# Reading the interface of a minibinder and a YdhG-like protein

The target is a bacterial YdhG-like domain-containing protein, and the binder is a 94-residue minibinder.

Target sequence: MKYDITTVEDYLAALPASRRESMNRLRSIFLANLPEGLVETFRYGMISYEIPHEIYPAGYNVNPKIGVPFLSLASQKNFIGVYYVGLMVKPDVLKWFEDSYAKVVPTKIDRGKSCIRLKKQADIPYDLIKELCGKLSIEDYLVIYEKWKITKKNNK

Starting binder: SKYHKLYPAFSKLALERIEKLLDELKEKNPEITFFEAIQEINEYFDELFDEDPEEFAKIYTGDEKADAKKDLSGFDLFDMFHAVELVTKEYFKR

Structure prediction before any mutation:
């Protein structure tokens, strides 16, 4: 990259050709299928889907001027990352996703504590990711977020 | 640290580690862009969060005795991504 990137469109245009098709396709899925009311922005060097202040006036705990991050999508050096804590803290949804993933992708899912790592573009389970978008509402996510904030405060 | 005065929501250690990583990246590649720096540091913390969560917890909380099982959740990685963006913006002087 030779210049600053401040929009989703500029970010996607600057991606290597090997990543551009997959990233555009995932973006299209998220725009069409994530819960209504989320706002897409470019933040953290990523495509960020955030809960706006109209829905959650308190805003993001460490910076109330911005919305709570719901899901982020990034073309990292070695993988495409989908950062989605809501999936990782809902055991029934996580089990469903892992079982379904195993049916359509021949390799084991690569996931961390807050992300899914998509290493081979040919193996990206687009239909499954589309289904995932409907598994957790903004309201359910905010319940989890509020509990985390209380736990973090009490542990300090 | 000047960053802790600007961004007191984050631990001094986290902000200093980000600055150290920026210094190292700039030394290796003086032409590194803002976006490239963000990607490198975000990937560093993404990997650290999963592969050495005890070290991540110490950096994130600023507590040498942090317990990753009690002190970390997935939301903490998003907090770190935010800290990286803030420090990197200041480092590059917009």
């Amino acid at each position: 990259m030779k210049y600053d990137i401040t929009t989703v469109e500029d970010y996607l245009a600057a991606l290597p050709a090997s990543r551009r098709e997959s990233m555009n396709r995932l973006r299209s899925i998220f725009l069409a299928n994530l819960p209504e009311g989320l706002v897409e922005t470019f933040r953290y060097g990523m495509i960020s889907y955030e809960i706006p202040h109209e829905i959650y006036p308190a805003g993001y705990n460490v910076n109330p001027k911005i919305g709570v991050p719901f899901l982020s999508l990034a073309s990292q050096k070695n993988f495409i990352g989908v950062y989605y804590v809501g999936l990782m803290v809902k055991p029934d949804v996580l089990k469903w996703f892992e079982d379904s993933y195993a049916k359509v992708v021949p390799t084991k899912i690569d996931r961390g504590k807050s992300c899914i790592r998509l290493k081979k573009q040919a193996d990206i389970p687009y239909d499954l990711i589309k289904e995932l978008c409907g598994k957790l509402s903004i309201e359910d996510y905010l319940v989890i977020y509020e509990k985390w904030k209380i736990t973090k405060k009490n542990n300090k | 640290s000047k960053y802790h005065k600007l961004y007191p929501a984050f631990s001094k250690l986290a902000l200093e580690r980000i600055e150290k990583l920026l210094d190292e990246l700039k030394e290796k590649n003086p032409e590194i862009t803002f976006f490239e720096a963000i990607q490198e540091i975000n990937e560093y913390f993404d990997e650290l969060f999963d592969e050495d969560p005890e070290e991540f917890a110490k950096i994130y909380t600023g507590d040498e005795k942090a317990d990753a099982k009690k002190d970390l959740s997935g939301f903490d990685l998003f907090d770190m991504f935010h800290a990286v963006e803030l420090v990197t913006k200041e480092y590059f002087k917009r």

The target's site combines strands (Met46, Tyr83), loops (Tyr44, Tyr60, Val62) and a helix bearing Trp148 and Lys152. The binder meets it mainly through helices 3 and 5. All structures and effects on binding here are computed, and none has been measured.

## Design 1: D79E

Binder Asp79, in helix 5, hydrogen-bonds to target Tyr60 and rests against Val62. Compared with the starting design, the binder carrying D79E shows a predicted gain in affinity.

Glu79 keeps the Val62 contact and a backbone bond to Tyr60, while bonding to target Asn61, touching Trp148 and forming a salt bridge with Lys152. The extra methylene probably brings the carboxylate within reach of these partners. D79E is carried forward.

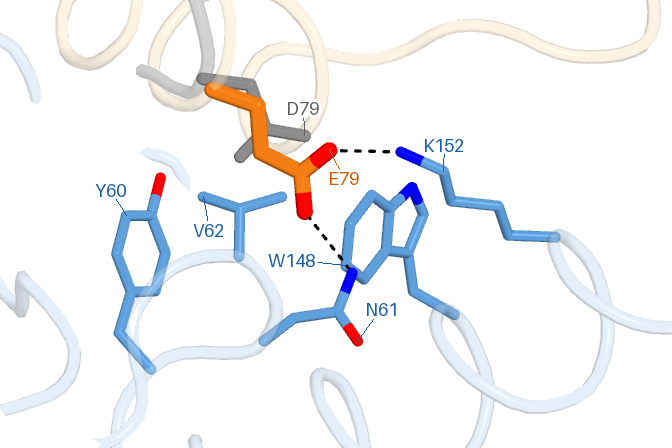
D79E, with the old side chain gray, the new one orange, and target Tyr60, Asn61, Val62, Trp148 and Lys152 blue. Throughout, dashed lines are the polar contacts of just the one model drawn; the text follows the consensus of the predictions, so the two can differ.

## Design 2: Y60F

The binder's own Tyr60, in helix 4, hydrogen-bonds to target Lys152. Modeling suggests that affinity is retained upon Y60F.

Without the hydroxyl, the ring only grazes Lys152. The bond seems dispensable, perhaps because binder Glu79 already engages that lysine. Tyrosine stays.

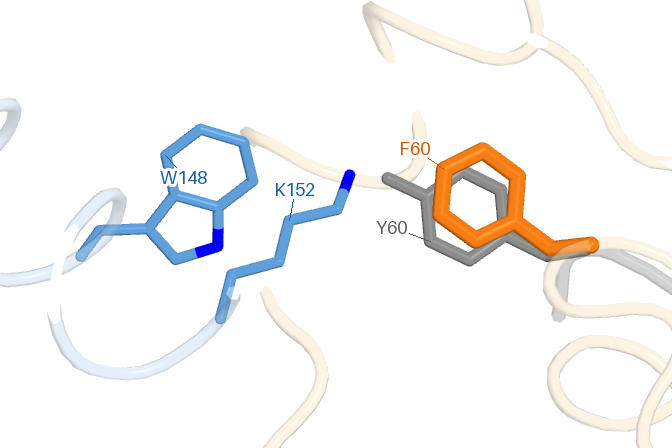
Y60F beside target Trp148 and Lys152.

## Design 3: F35A

Binder Phe35, in helix 3, lies against target Ile5, Tyr11, Phe42 and Gly45. Relative to the best design so far, F35A leaves the predicted association about the same.

Alanine keeps only the Ile5 contact, so the ring apparently contributes less than its many neighbors suggest. The edit is set aside.

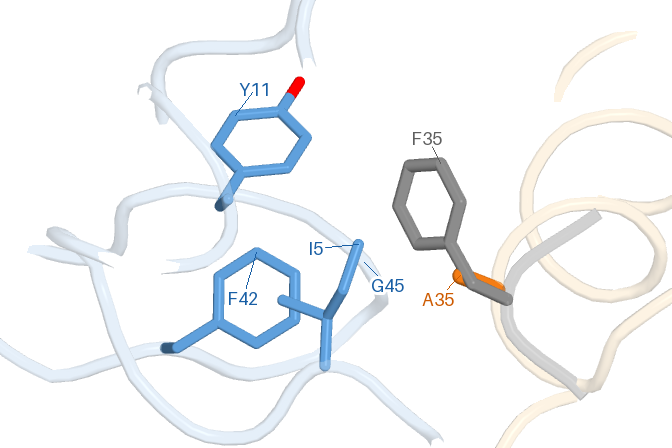
F35A with target Ile5, Tyr11, Phe42 and Gly45.

## Design 4: I38M

Binder Ile38, in helix 3, just brushes target Tyr44 and Gly45. If I38M were made, binding would be expected to stay much the same.

Methionine settles against both residues, but the added contact brings no evident benefit. Isoleucine stays.

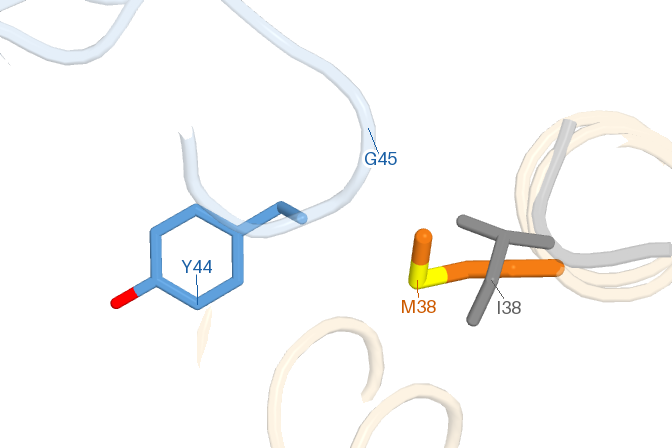
I38M near target Tyr44 and Gly45.

## Design 5: F81I

Binder Phe81, in helix 5, sits against target Tyr44, Met46 and Tyr83. The binder carrying F81I shows essentially the same predicted affinity as the best design so far.

Isoleucine reaches the same residues, suggesting that this patch needs hydrophobic bulk more than a ring. The edit is not kept.

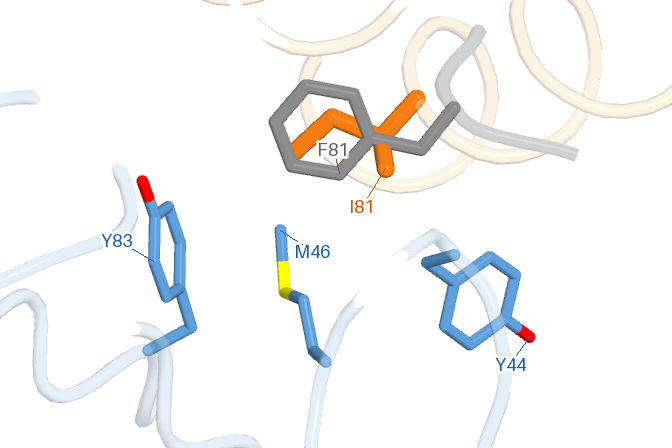
F81I among target Tyr44, Met46 and Tyr83.

## Design 6: D71N

Asp71, in a binder loop, hydrogen-bonds to target Asn155. Modeling suggests that the binder keeps its affinity upon D71N.

Asparagine makes no lasting target contact, so the original bond probably matters little. Aspartate stays.

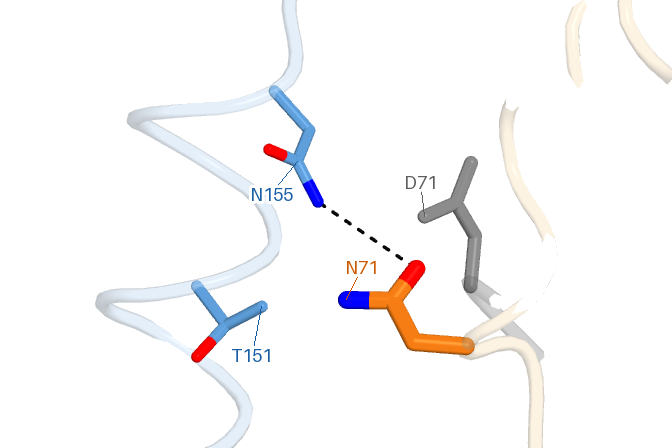
D71N with target Thr151 and Asn155.

## Design 7: F35H

Histidine replaces binder Phe35, the ring that meets target Ile5, Tyr11, Phe42 and Gly45. Relative to the best design so far, F35H strengthens the predicted association.

His35 gives up only Phe42, and its backbone bonds to target Asp4. Binder Thr33 also bonds to Asp4, while binder Phe34 and Lys89 engage target Tyr3. Since alanine brings no gain, removing phenylalanine is not enough: a smaller, polar ring may help the target's N-terminal segment settle against the binder. F35H is carried forward with D79E.

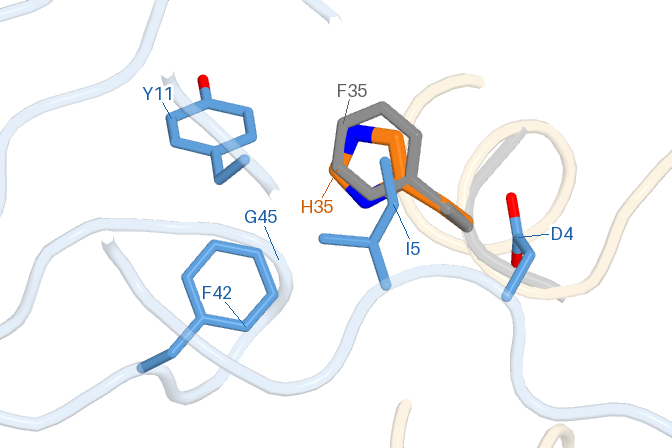
F35H with target Asp4, Ile5, Tyr11, Phe42 and Gly45.

## Design 8: L77T

Binder Leu77, in helix 5, makes only glancing contact with target Ser114. With L77T, binding would be expected to suffer.

Thr77 touches Ser114 more fully, but binder Asp46 loses its bond to target Tyr83, and binder Thr33 and His35 lose theirs to Asp4. A polar, β-branched residue may unsettle this helix, though the contacts do not establish a cause. Leucine stays.

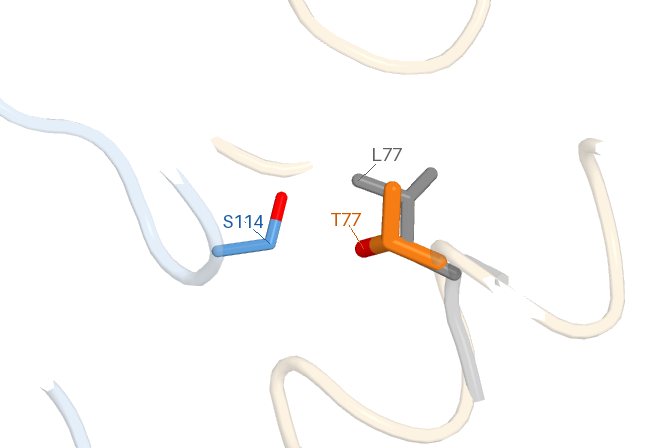
L77T beside target Ser114.

## Design 9: F81Y

This edit adds a hydroxyl to binder Phe81, which contacts target Tyr44, Met46 and Tyr83. Compared with the best design so far, the binder carrying F81Y shows no real change in predicted affinity.

Tyr81 keeps Met46 and Tyr83 but trades Tyr44 for a hydrogen bond to target Ser114. Gains and losses may cancel, and phenylalanine stays.

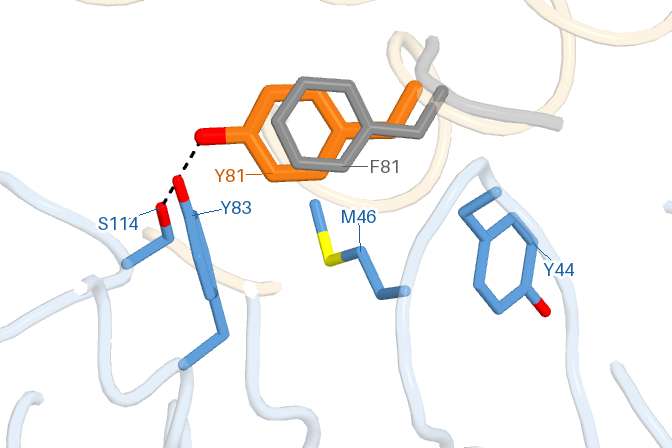
F81Y among target Tyr44, Met46, Tyr83 and Ser114.

## Design 10: I38N

A polar amide replaces binder Ile38, which skims target Tyr44 and Gly45. Modeling suggests that affinity holds steady upon I38N.

Asn38 bonds to the Tyr44 backbone, perhaps only repaying the cost of shedding water. As with methionine, a new contact brings no advantage, and the edit is dropped.

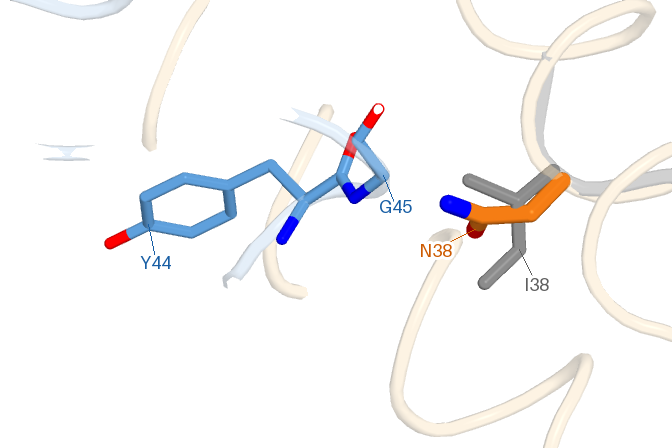
I38N near target Tyr44 and Gly45.

## Design 11: F75L

Binder Phe75, in helix 5, nestles among target Val85, Tyr141, Ile144, Tyr145 and Trp148. Relative to the best design so far, F75L does not appreciably alter the modeled association.

Leucine reaches all but Ile144, apparently covering enough of this hydrophobic patch. Phenylalanine stays.

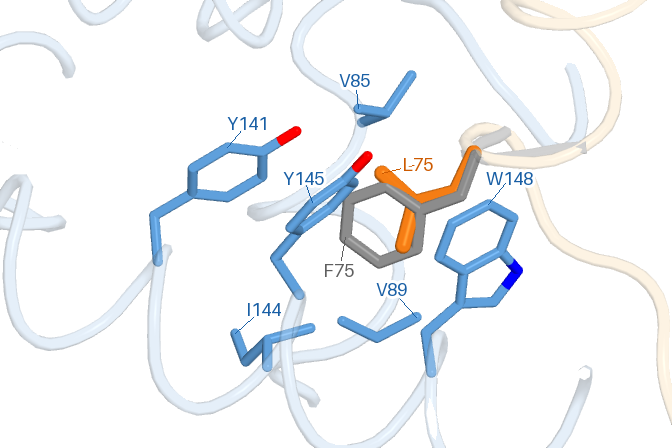
F75L with target Val85, Tyr141, Ile144, Tyr145 and Trp148.

## Design 12: F34K

Binder Phe34, in helix 3, leans on target Tyr3 and bonds to Asp4 through its own backbone. If F34K were made, binding would be predicted to remain about the same.

Lys34 forms a salt bridge with Asp4, while binder Thr33, His35 and Lys89 lose their hydrogen bonds to the target's N-terminal segment. The charge pair may offset those losses. The edit is not kept.

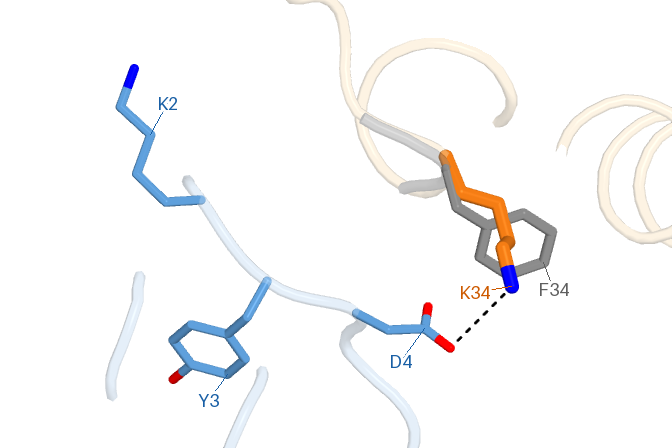
F34K beside target Lys2, Tyr3 and Asp4.

## Design 13: F92L

Binder Phe92, late in helix 5, scarcely reaches target Met1, Lys2 and Tyr3. The binder carrying F92L roughly matches the best design so far in computed affinity.

Leu92 rests against Met1 and Tyr3, but binder Lys89 lets go of Tyr3, plausibly an even exchange. Phenylalanine stays.

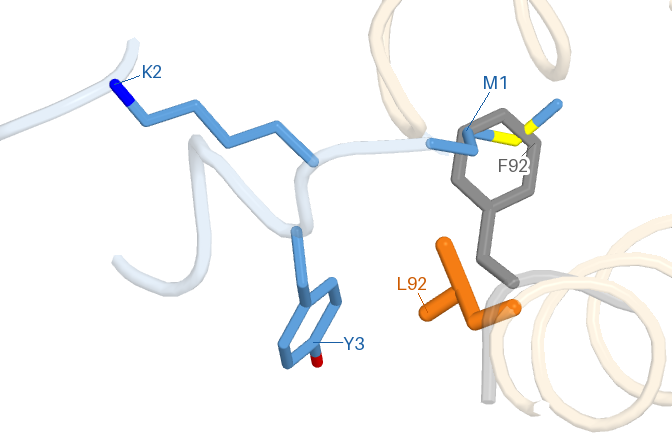
F92L near target Met1, Lys2 and Tyr3.

## Design 14: F81T

Threonine replaces binder Phe81 against target Tyr44, Met46 and Tyr83. Modeling suggests that the binder loses affinity upon F81T.

Thr81 touches only Tyr44. Isoleucine and tyrosine both keep Met46 and Tyr83 and are tolerated, so leaving those residues uncovered is the likely cost. The edit is dropped.

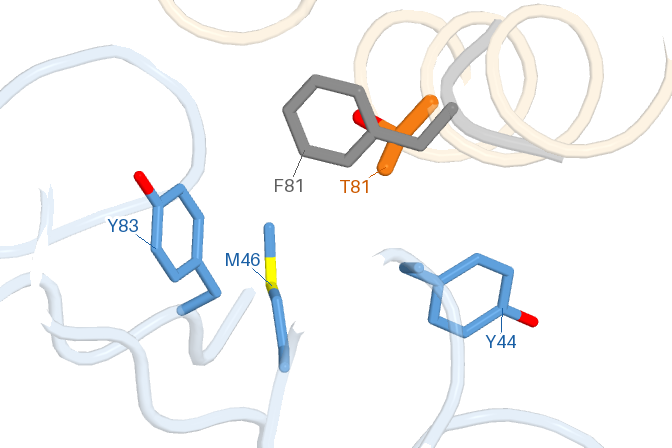
F81T among target Tyr44, Met46 and Tyr83.

## Design 15: E85A

Binder Glu85, in helix 5, hydrogen-bonds to the backbone of target Tyr44. Relative to the best design so far, E85A greatly weakens the predicted association.

Alanine makes no stable target contact, and the hydrogen bonds from binder Thr33, His35 and Lys89 also disappear. F34K sheds those same bonds without penalty, which points to the Tyr44 bond as the important loss. Glutamate stays.

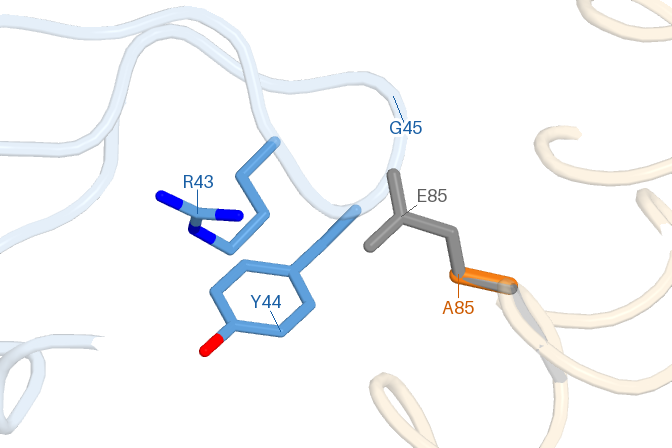
E85A with target Arg43, Tyr44 and Gly45.

## What this target wants

The best design overall is D79E+F35H, predicted to bind far better than the start.

Final binder: SKYHKLYPAFSKLALERIEKLLDELKEKNPEITFHEAIQEINEYFDELFDEDPEEFAKIYTGDEKADAKKDLSGFDLFEMFHAVELVTKEYFKR

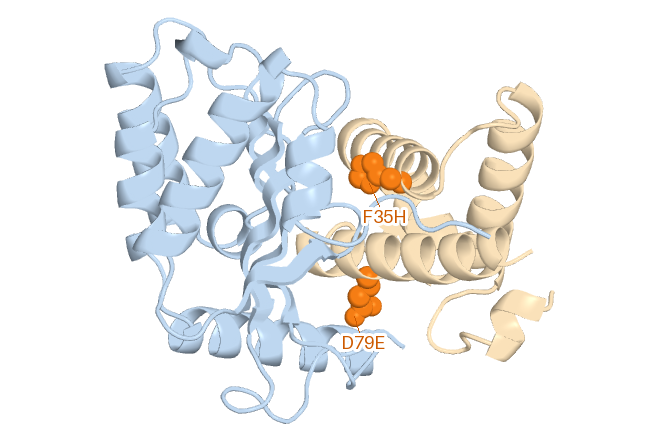
The final complex, with the target pale blue, the binder pale orange and the D79E+F35H side chains as orange spheres.

The predictions favor well-placed carboxylates on binder helix 5: Glu85 for the backbone of target Tyr44, and Glu79 long enough to reach target Asn61 and Lys152. Binder position 81 needs enough hydrophobic bulk to cover target Met46 and Tyr83, while position 75 accepts phenylalanine or leucine. On helix 3, histidine is the favored residue among those tried at 35.

The models argue against alanine at binder position 85 and threonine at 77 or 81. They are largely indifferent to the edits tried at 34, 38, 60, 71 and 92, so an extra contact alone is little reason to expect tighter binding.